Minibinder variants against an ArsR-type helix-turn-helix protein

The starting design is a 72-residue minibinder that lays its second and third helices against an HTH arsR-type domain-containing protein from Alphaproteobacteria.

Target sequence: MDGLQAFEEKAAEVAAILKAVANERRLMLLCKLLDMGEATAGSLAEAIGLSQSALSQHLTVLREQGIVAYRRESQTLWYRIADPRISALFATLQGLFCPPADKADDPESEGRLGA

Starting design: SREKERRLRESERAARRAAREVKRRRREGPVTDPELLLFALVAAAPLAEGEEETEADVERIVRDFIRLIEED

Predicted complex (target, then binder):
């Protein structure tokens, strides 16, 4: 079975993943998490300017799709990207839209590519 | 709904470009699963970013993208 046929058979799953990652807040969260390697929910919330409840909702969406996972260390949860294909996707995406000299935080850059 | 129609046209155009690029790259070697996902994201991004658009709308673009790759 070639990769294209398998991709087509999972089109609904692929669409759910794409919808989950094509959200401005979740894109920023994943880029930040990739950059940090591991992070607590509190440090992520602070880094991207979200309330703890809003961040928790985004993490739940990503965890349900298998995109992130956590490990427990004492009373602290450490989140990481759990799917190496998603890590590779975001590393590629980061290099294309976040040049080494400047960080890309412009929603219009993402929108222009999509628009 | 005018905005949704604009986003749909943009995604349809992006899907055609992405499919052509995948077909071109396949002549040089296999296209990997992460690369397919990246091109699918590029095709679907205008719709996926919209608030009115659903997973079903995105799924339709994904299926159209795949069909365009398979046509020739």
């Amino acid at each position: 079975m070639d990769g294209l046929q398998a991709f087509e058979e999972k089109a609904a799953e692929v669409a759910a993943i794409l919808k989950a990652v094509a959200n401005e807040r979740r894109l920023m969260l994943l880029c930040k998490l990739l950059d940090m390697g591991e992070a607590t929910a509190g440090s992520l919330a602070e880094a991207i300017g979200l309330s703890q409840s809003a961040l928790s909702q985004h993490l739940t969406v990503l965890r349900e799709q298998g995109i992130v996972a956590y490990r427990r260390e004492s009373q602290t949860l450490w989140y990481r990207i759990a799917d190496p294909r998603i890590s590779a996707l975001f590393a590629t995406l980061q290099g294309l839209f976040c040049p080494p000299a400047d960080k890309a935080d412009d929603p219009e850059s993402e929108g222009r590519l999509g628009a | 709904s005018r905005e949704k129609e604009r986003r749909l046209r943009e995604s349809e155009r992006a899907a055609r470009r992405a499919a052509r690029e995948v077909k071109r790259r396949r002549r040089e070697g296999p296209v990997t699963d992460p690369e397919l996902l990246l091109f699918a994201l590029v095709a679907a991004a205008p719709l996926a970013e919209g608030e009115e658009e659903t997973e079903a709308d995105v799924e339709r673009i994904v299926r159209d993208f795949i069909r365009l790759i398979e046509e020739d």

The binder's helix 2 covers a hydrophobic patch that includes target Phe7, Leu18, Leu89 and Leu93. Helix 3 follows the target's first helix from Leu4 to Lys19, and backbone groups in and near the connecting loop hydrogen-bond to target Lys19. All structures and binding outcomes here are computed predictions, not measurements. Each design applies changes to the running best binder, initially the starting design.

1. Glu10Arg + Ala48Leu + Glu59Arg. Binder Glu10 has no steady target contact, Ala48 rests against target Lys19 and hydrogen-bonds to it through the backbone, and Glu59 lies on target Ala11 and Ala12. Against the running best, the variant is predicted to bind far more weakly. No reliable pose emerges. Larger side chains may crowd the interface, but the three effects cannot be separated.

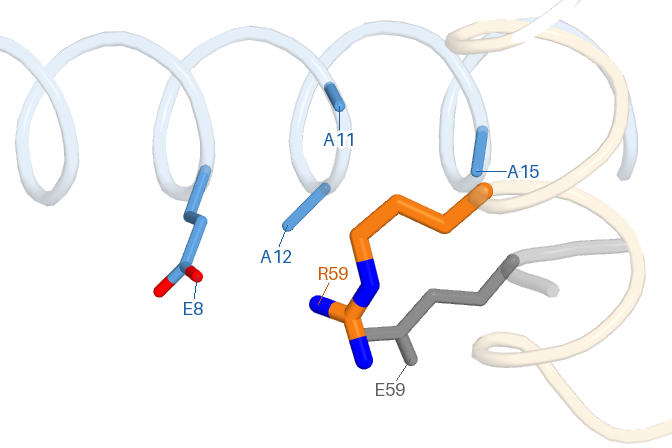
Glu59Arg, with the old side chain gray, the new one orange, and target Glu8, Ala11, Ala12 and Ala15 blue. These views use one predicted model apiece and draw its polar contacts as dashes; only those that persist from model to model count as bonds in the text.

2. Glu59Trp alone replaces the helix 3 glutamate lying on target Ala11 and Ala12. With this change, the modelled complex seems far more loosely bound. The binder cannot be placed with confidence. Those small alanines probably bring the helices too close for an indole ring to fit.

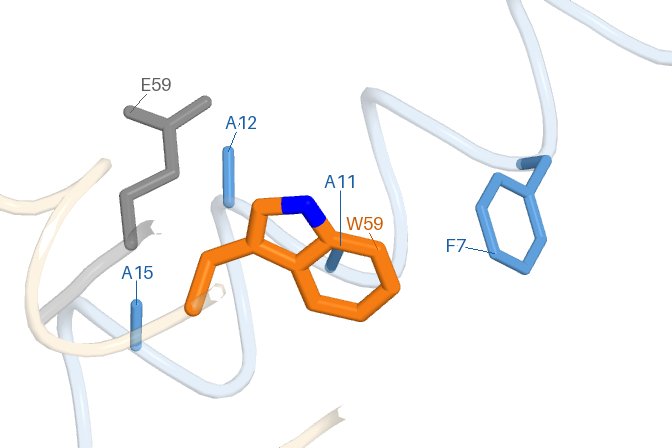
Glu59Trp beside target Phe7, Ala11, Ala12 and Ala15.

3. Glu10Ala + Ala45Glu + Glu53Ile. Binder Glu10 and Ala45 have no steady partners on the target, while the backbone of loop residue Glu53 hydrogen-bonds to target Lys19. With these installed, the binder is expected to prove far inferior. Its pose is uncertain. A new charge near the hydrophobic face of helix 2, or a stiffer loop, could be responsible.

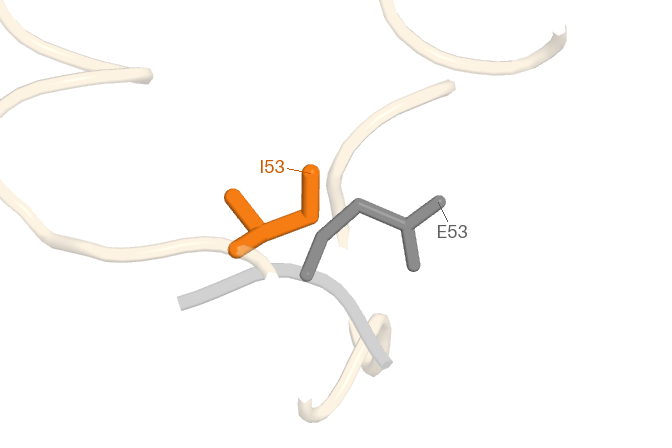
Glu53Ile, with no target residue close enough to draw.

4. Ala48Pro alters the helix 2 alanine that touches and hydrogen-bonds to target Lys19. The change greatly weakens predicted binding to the target. No dependable pose is found. Proline lacks the amide hydrogen that helices rely on, so it may distort the end of helix 2 and the following loop.

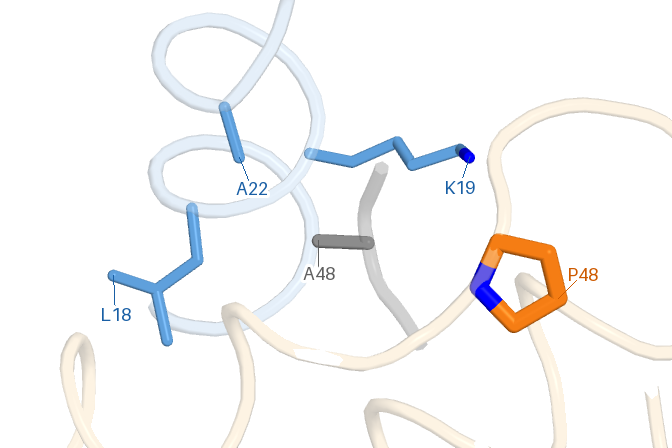
Ala48Pro laid onto the earlier design's pose, near target Leu18, Lys19 and Ala22.

5. Asp33Glu + Glu53Ala + Glu70Arg. Binder Asp33 grazes target Gly3, the Glu53 backbone bonds to target Lys19, and Glu70 touches target Leu4 while sitting near the like-charged target Glu8. In short, the prediction is far better. Glu33 forms a salt bridge with target Lys10, Ala53 keeps the backbone bond, and Arg70 pairs with target Glu8 while still touching Leu4. Elsewhere, binder Arg26 pairs with target Asp2 and binder Glu49 meets target Ala22, although binder Ala48 and Gly50 lose their bonds to target Lys19. Better charge matching probably helps, though no single change can be credited. All three are carried forward.

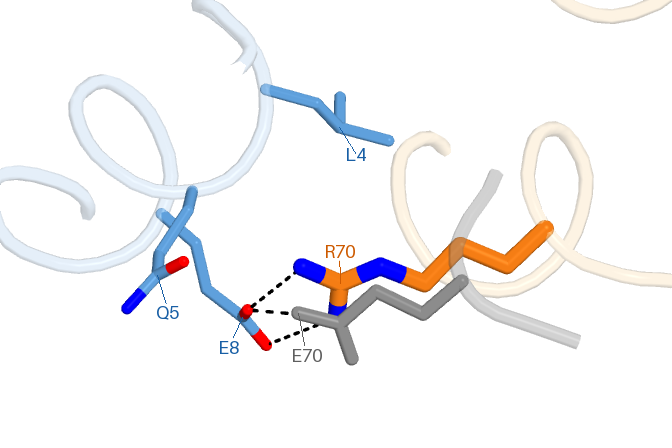
Glu70Arg beside target Leu4, Gln5 and Glu8.

6. Leu36Thr replaces a helix 2 leucine resting on target Leu4 and Phe7. Compared with the running best, the variant is predicted to bind more weakly. Thr36 reaches only Phe7, and binder Arg26, Glu33 and Ala53 lose their polar links to the target. A shorter, more polar side chain probably covers this patch less well and lets the binder shift.

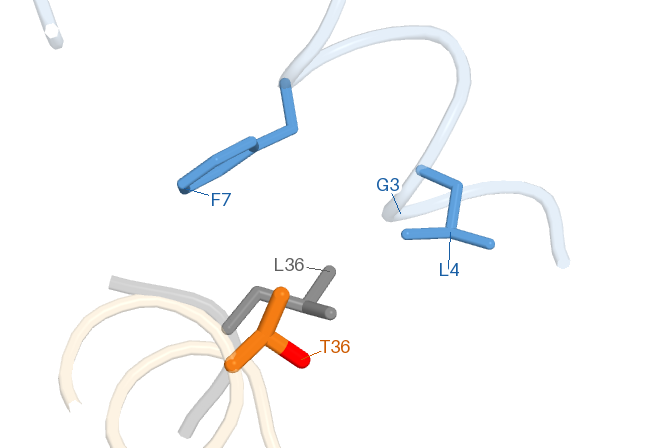
Leu36Thr with target Gly3, Leu4 and Phe7.

7. Leu37Ile reshapes a helix 2 side chain that contacts target Phe7, Arg85 and Leu89. With it, the computed complex seems more loosely bound. Ile37 keeps the first two contacts but loses Leu89. Both isomers are hydrophobic, so the likely issue is shape, as isoleucine branches closer to the backbone.

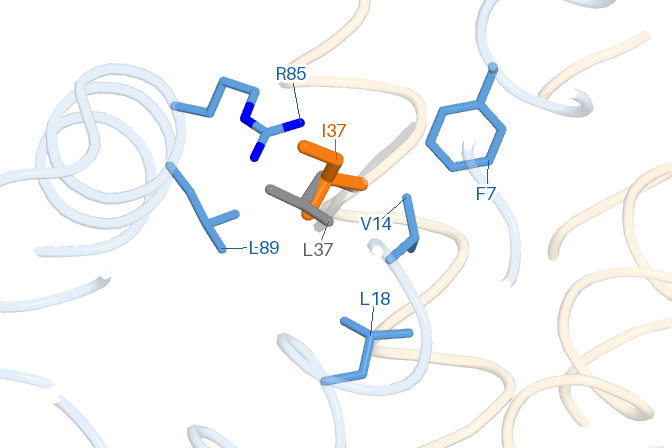
Leu37Ile among target Phe7, Val14, Leu18, Arg85 and Leu89.

8. Arg26His replaces the helix 1 arginine that forms a salt bridge with target Asp2. With histidine installed, the binder is expected to prove superior. His26 trades the bridge for contact with target Met1, which binder Val22, Val31 and Ile69 now touch as well. The compact ring may let the methionine settle into a largely nonpolar cradle. This design becomes the running best.

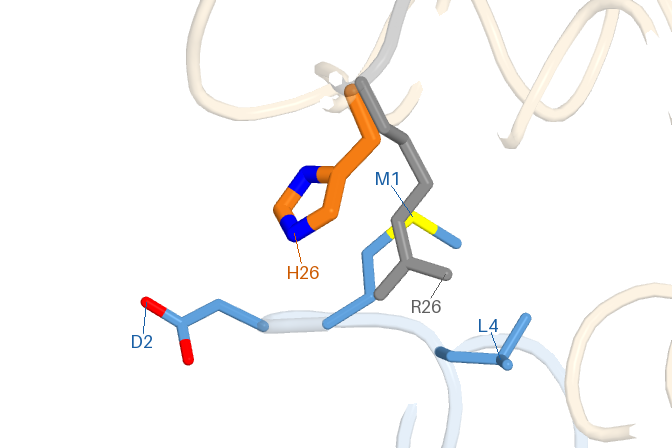
Arg26His near target Met1, Asp2 and Leu4.

9. Phe65Leu removes a helix 3 ring that only brushes target Phe7. The change leaves predicted binding about as it is. Leu65 has no steady target contact, while binder Val58 gains one with target Leu18. The ring appears to add little to the interface, and the running best keeps Phe65.

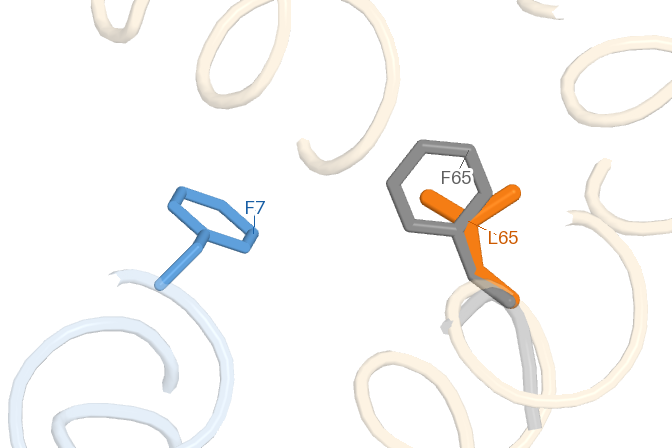
Phe65Leu beside target Phe7.

10. Leu37Phe puts a ring in place of the leucine touching target Phe7, Arg85 and Leu89. Summed up, the computed result is far worse. Phe37 reaches target Phe7, Val14, Ile17, Leu18 and Leu89, but binder Leu38 loses target Leu89. The contacts alone do not explain so large a drop, though the ring may wedge helix 2 out of position.

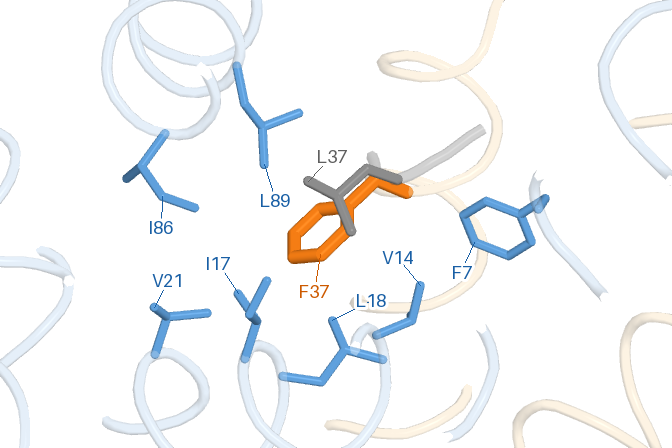
Leu37Phe among target residues including Phe7, Val14, Ile17, Leu18 and Leu89.

11. Leu38Met alters the helix 2 leucine lying against target Leu89, Leu93 and Phe97. The variant and the running best are predicted to bind about the same. Met38 keeps both leucines and loses Phe97, which suggests that this contact is dispensable. The change is not carried forward.

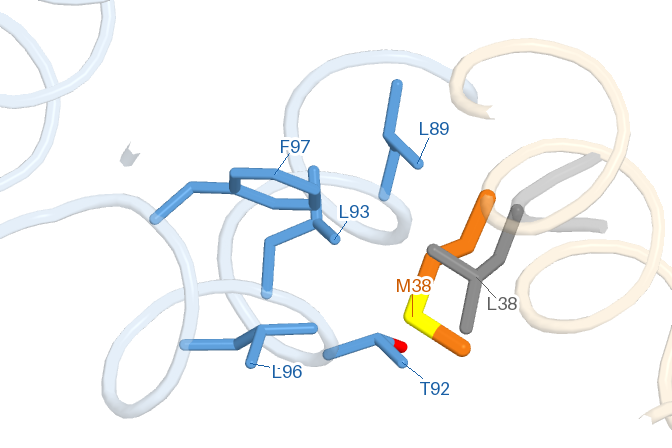
Leu38Met with target Leu89, Thr92, Leu93, Leu96 and Phe97.

12. Val58Ser replaces the helix 3 valine seated on target Ala15. With serine there, the modelled complex seems much more loosely bound. No trustworthy pose results. A small polar side chain probably removes hydrophobic packing that holds the helices together, perhaps within the binder too.

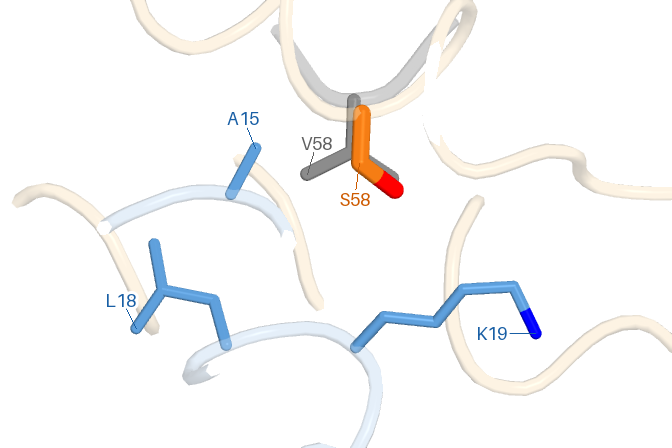
Val58Ser near target Ala15, Leu18 and Lys19.

13. His26Phe + Leu37Asp + Ala45Met. Binder His26 touches target Met1, Leu37 contacts target Phe7, Arg85 and Leu89, and Ala45 grazes target Ala22. With all three installed, the binder is predicted to be far inferior. Its placement is unresolved. Burying aspartate in the hydrophobic patch is a plausible cause, but this design does not isolate it.

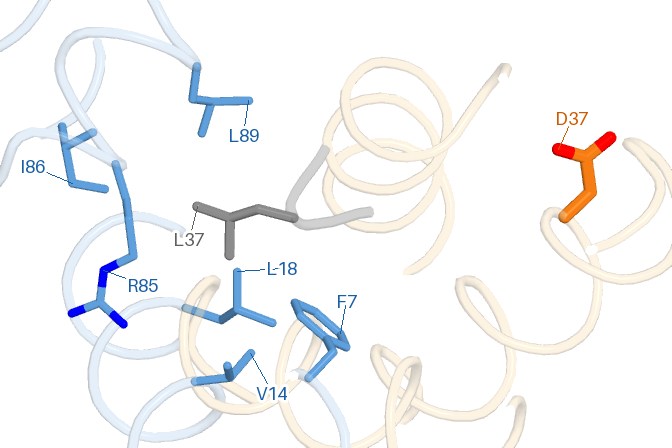
Leu37Asp laid onto the earlier design's pose, among target residues including Phe7, Leu18, Arg85 and Leu89.

14. Ile66Tyr changes the helix 3 isoleucine nestled against target Leu4, Phe7 and Glu8. It sharply weakens computed binding to the target. Tyr66 retains only Phe7, and binder Val22, His26 and Val31 all lose target Met1. The bulky ring seems to displace the target's N-terminal end.

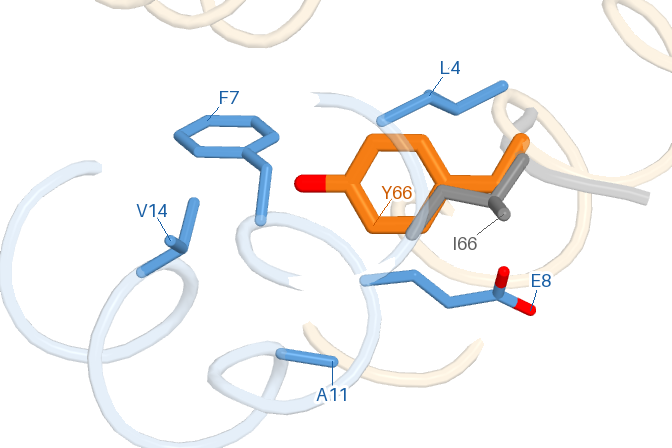
Ile66Tyr beside target Leu4, Phe7, Glu8, Ala11 and Val14.

15. Ala40Phe + Ala48Leu + Ile66Met. Binder Ala40 sits on target Phe7, Ala48 lightly brushes target Leu18, Lys19 and Ala22, and Ile66 meets target Leu4, Phe7 and Glu8. In brief, the prediction is far worse. The complex has no reliable arrangement. Crowding around target Phe7 is possible, but Ala48Leu, also present in design 1, could contribute.

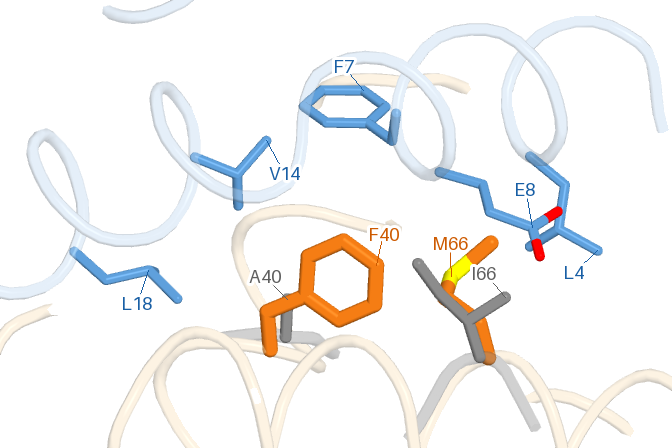
Ile66Met and Ala40Phe with target Leu4, Phe7, Glu8, Val14 and Leu18.

16. Leu38Ala shortens the leucine that contacts target Leu89, Leu93 and Phe97. Against the running best, the variant is predicted to bind more tightly. Ala38 touches only Leu93, so its contacts do not explain the gain. Since methionine performs like leucine here, a distinctly smaller side chain may let helix 2 seat more comfortably. The change is kept.

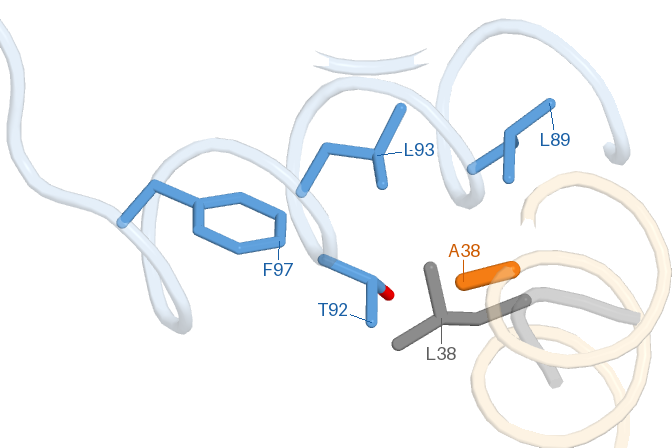
Leu38Ala near target Leu89, Thr92, Leu93 and Phe97.

The best design overall is design 16, which carries Arg26His + Asp33Glu + Leu38Ala + Glu53Ala + Glu70Arg. Its interface is modelled with confidence, and it is predicted to bind far better than the starting design.

Final sequence: SREKERRLRESERAARRAAREVKRRHREGPVTEPELLAFALVAAAPLAEGEEATEADVERIVRDFIRLIRED

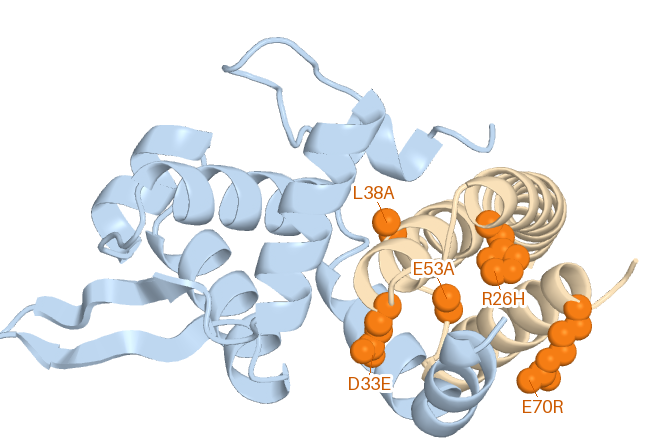
The whole final complex, with the target pale blue, the binder pale orange, and side chains that differ from the start as orange spheres.

For this target, the predictions favor a closely fitted aliphatic core. Binder Leu36, Leu37 and Ile66 surround target Phe7, and binder Val58 sits on target Ala15. Every replacement tried at these four positions lowers predicted binding. Binder Ala40 and Leu41 extend this surface, though neither is tested alone. At binder position 38, alanine is preferred to leucine or methionine.

At the edges, the predictions favor histidine over arginine at binder position 26, against target Met1. They also favor complementary charges, with binder Glu33 facing target Lys10 and binder Arg70 facing target Glu8, although these are tested only together and alongside Ala53.

They argue against aromatic rings at binder positions 37, 59 and 66, small polar residues at 36 and 58, isoleucine at 37 and proline at 48. A side chain's fit appears to matter more than how many target residues it reaches.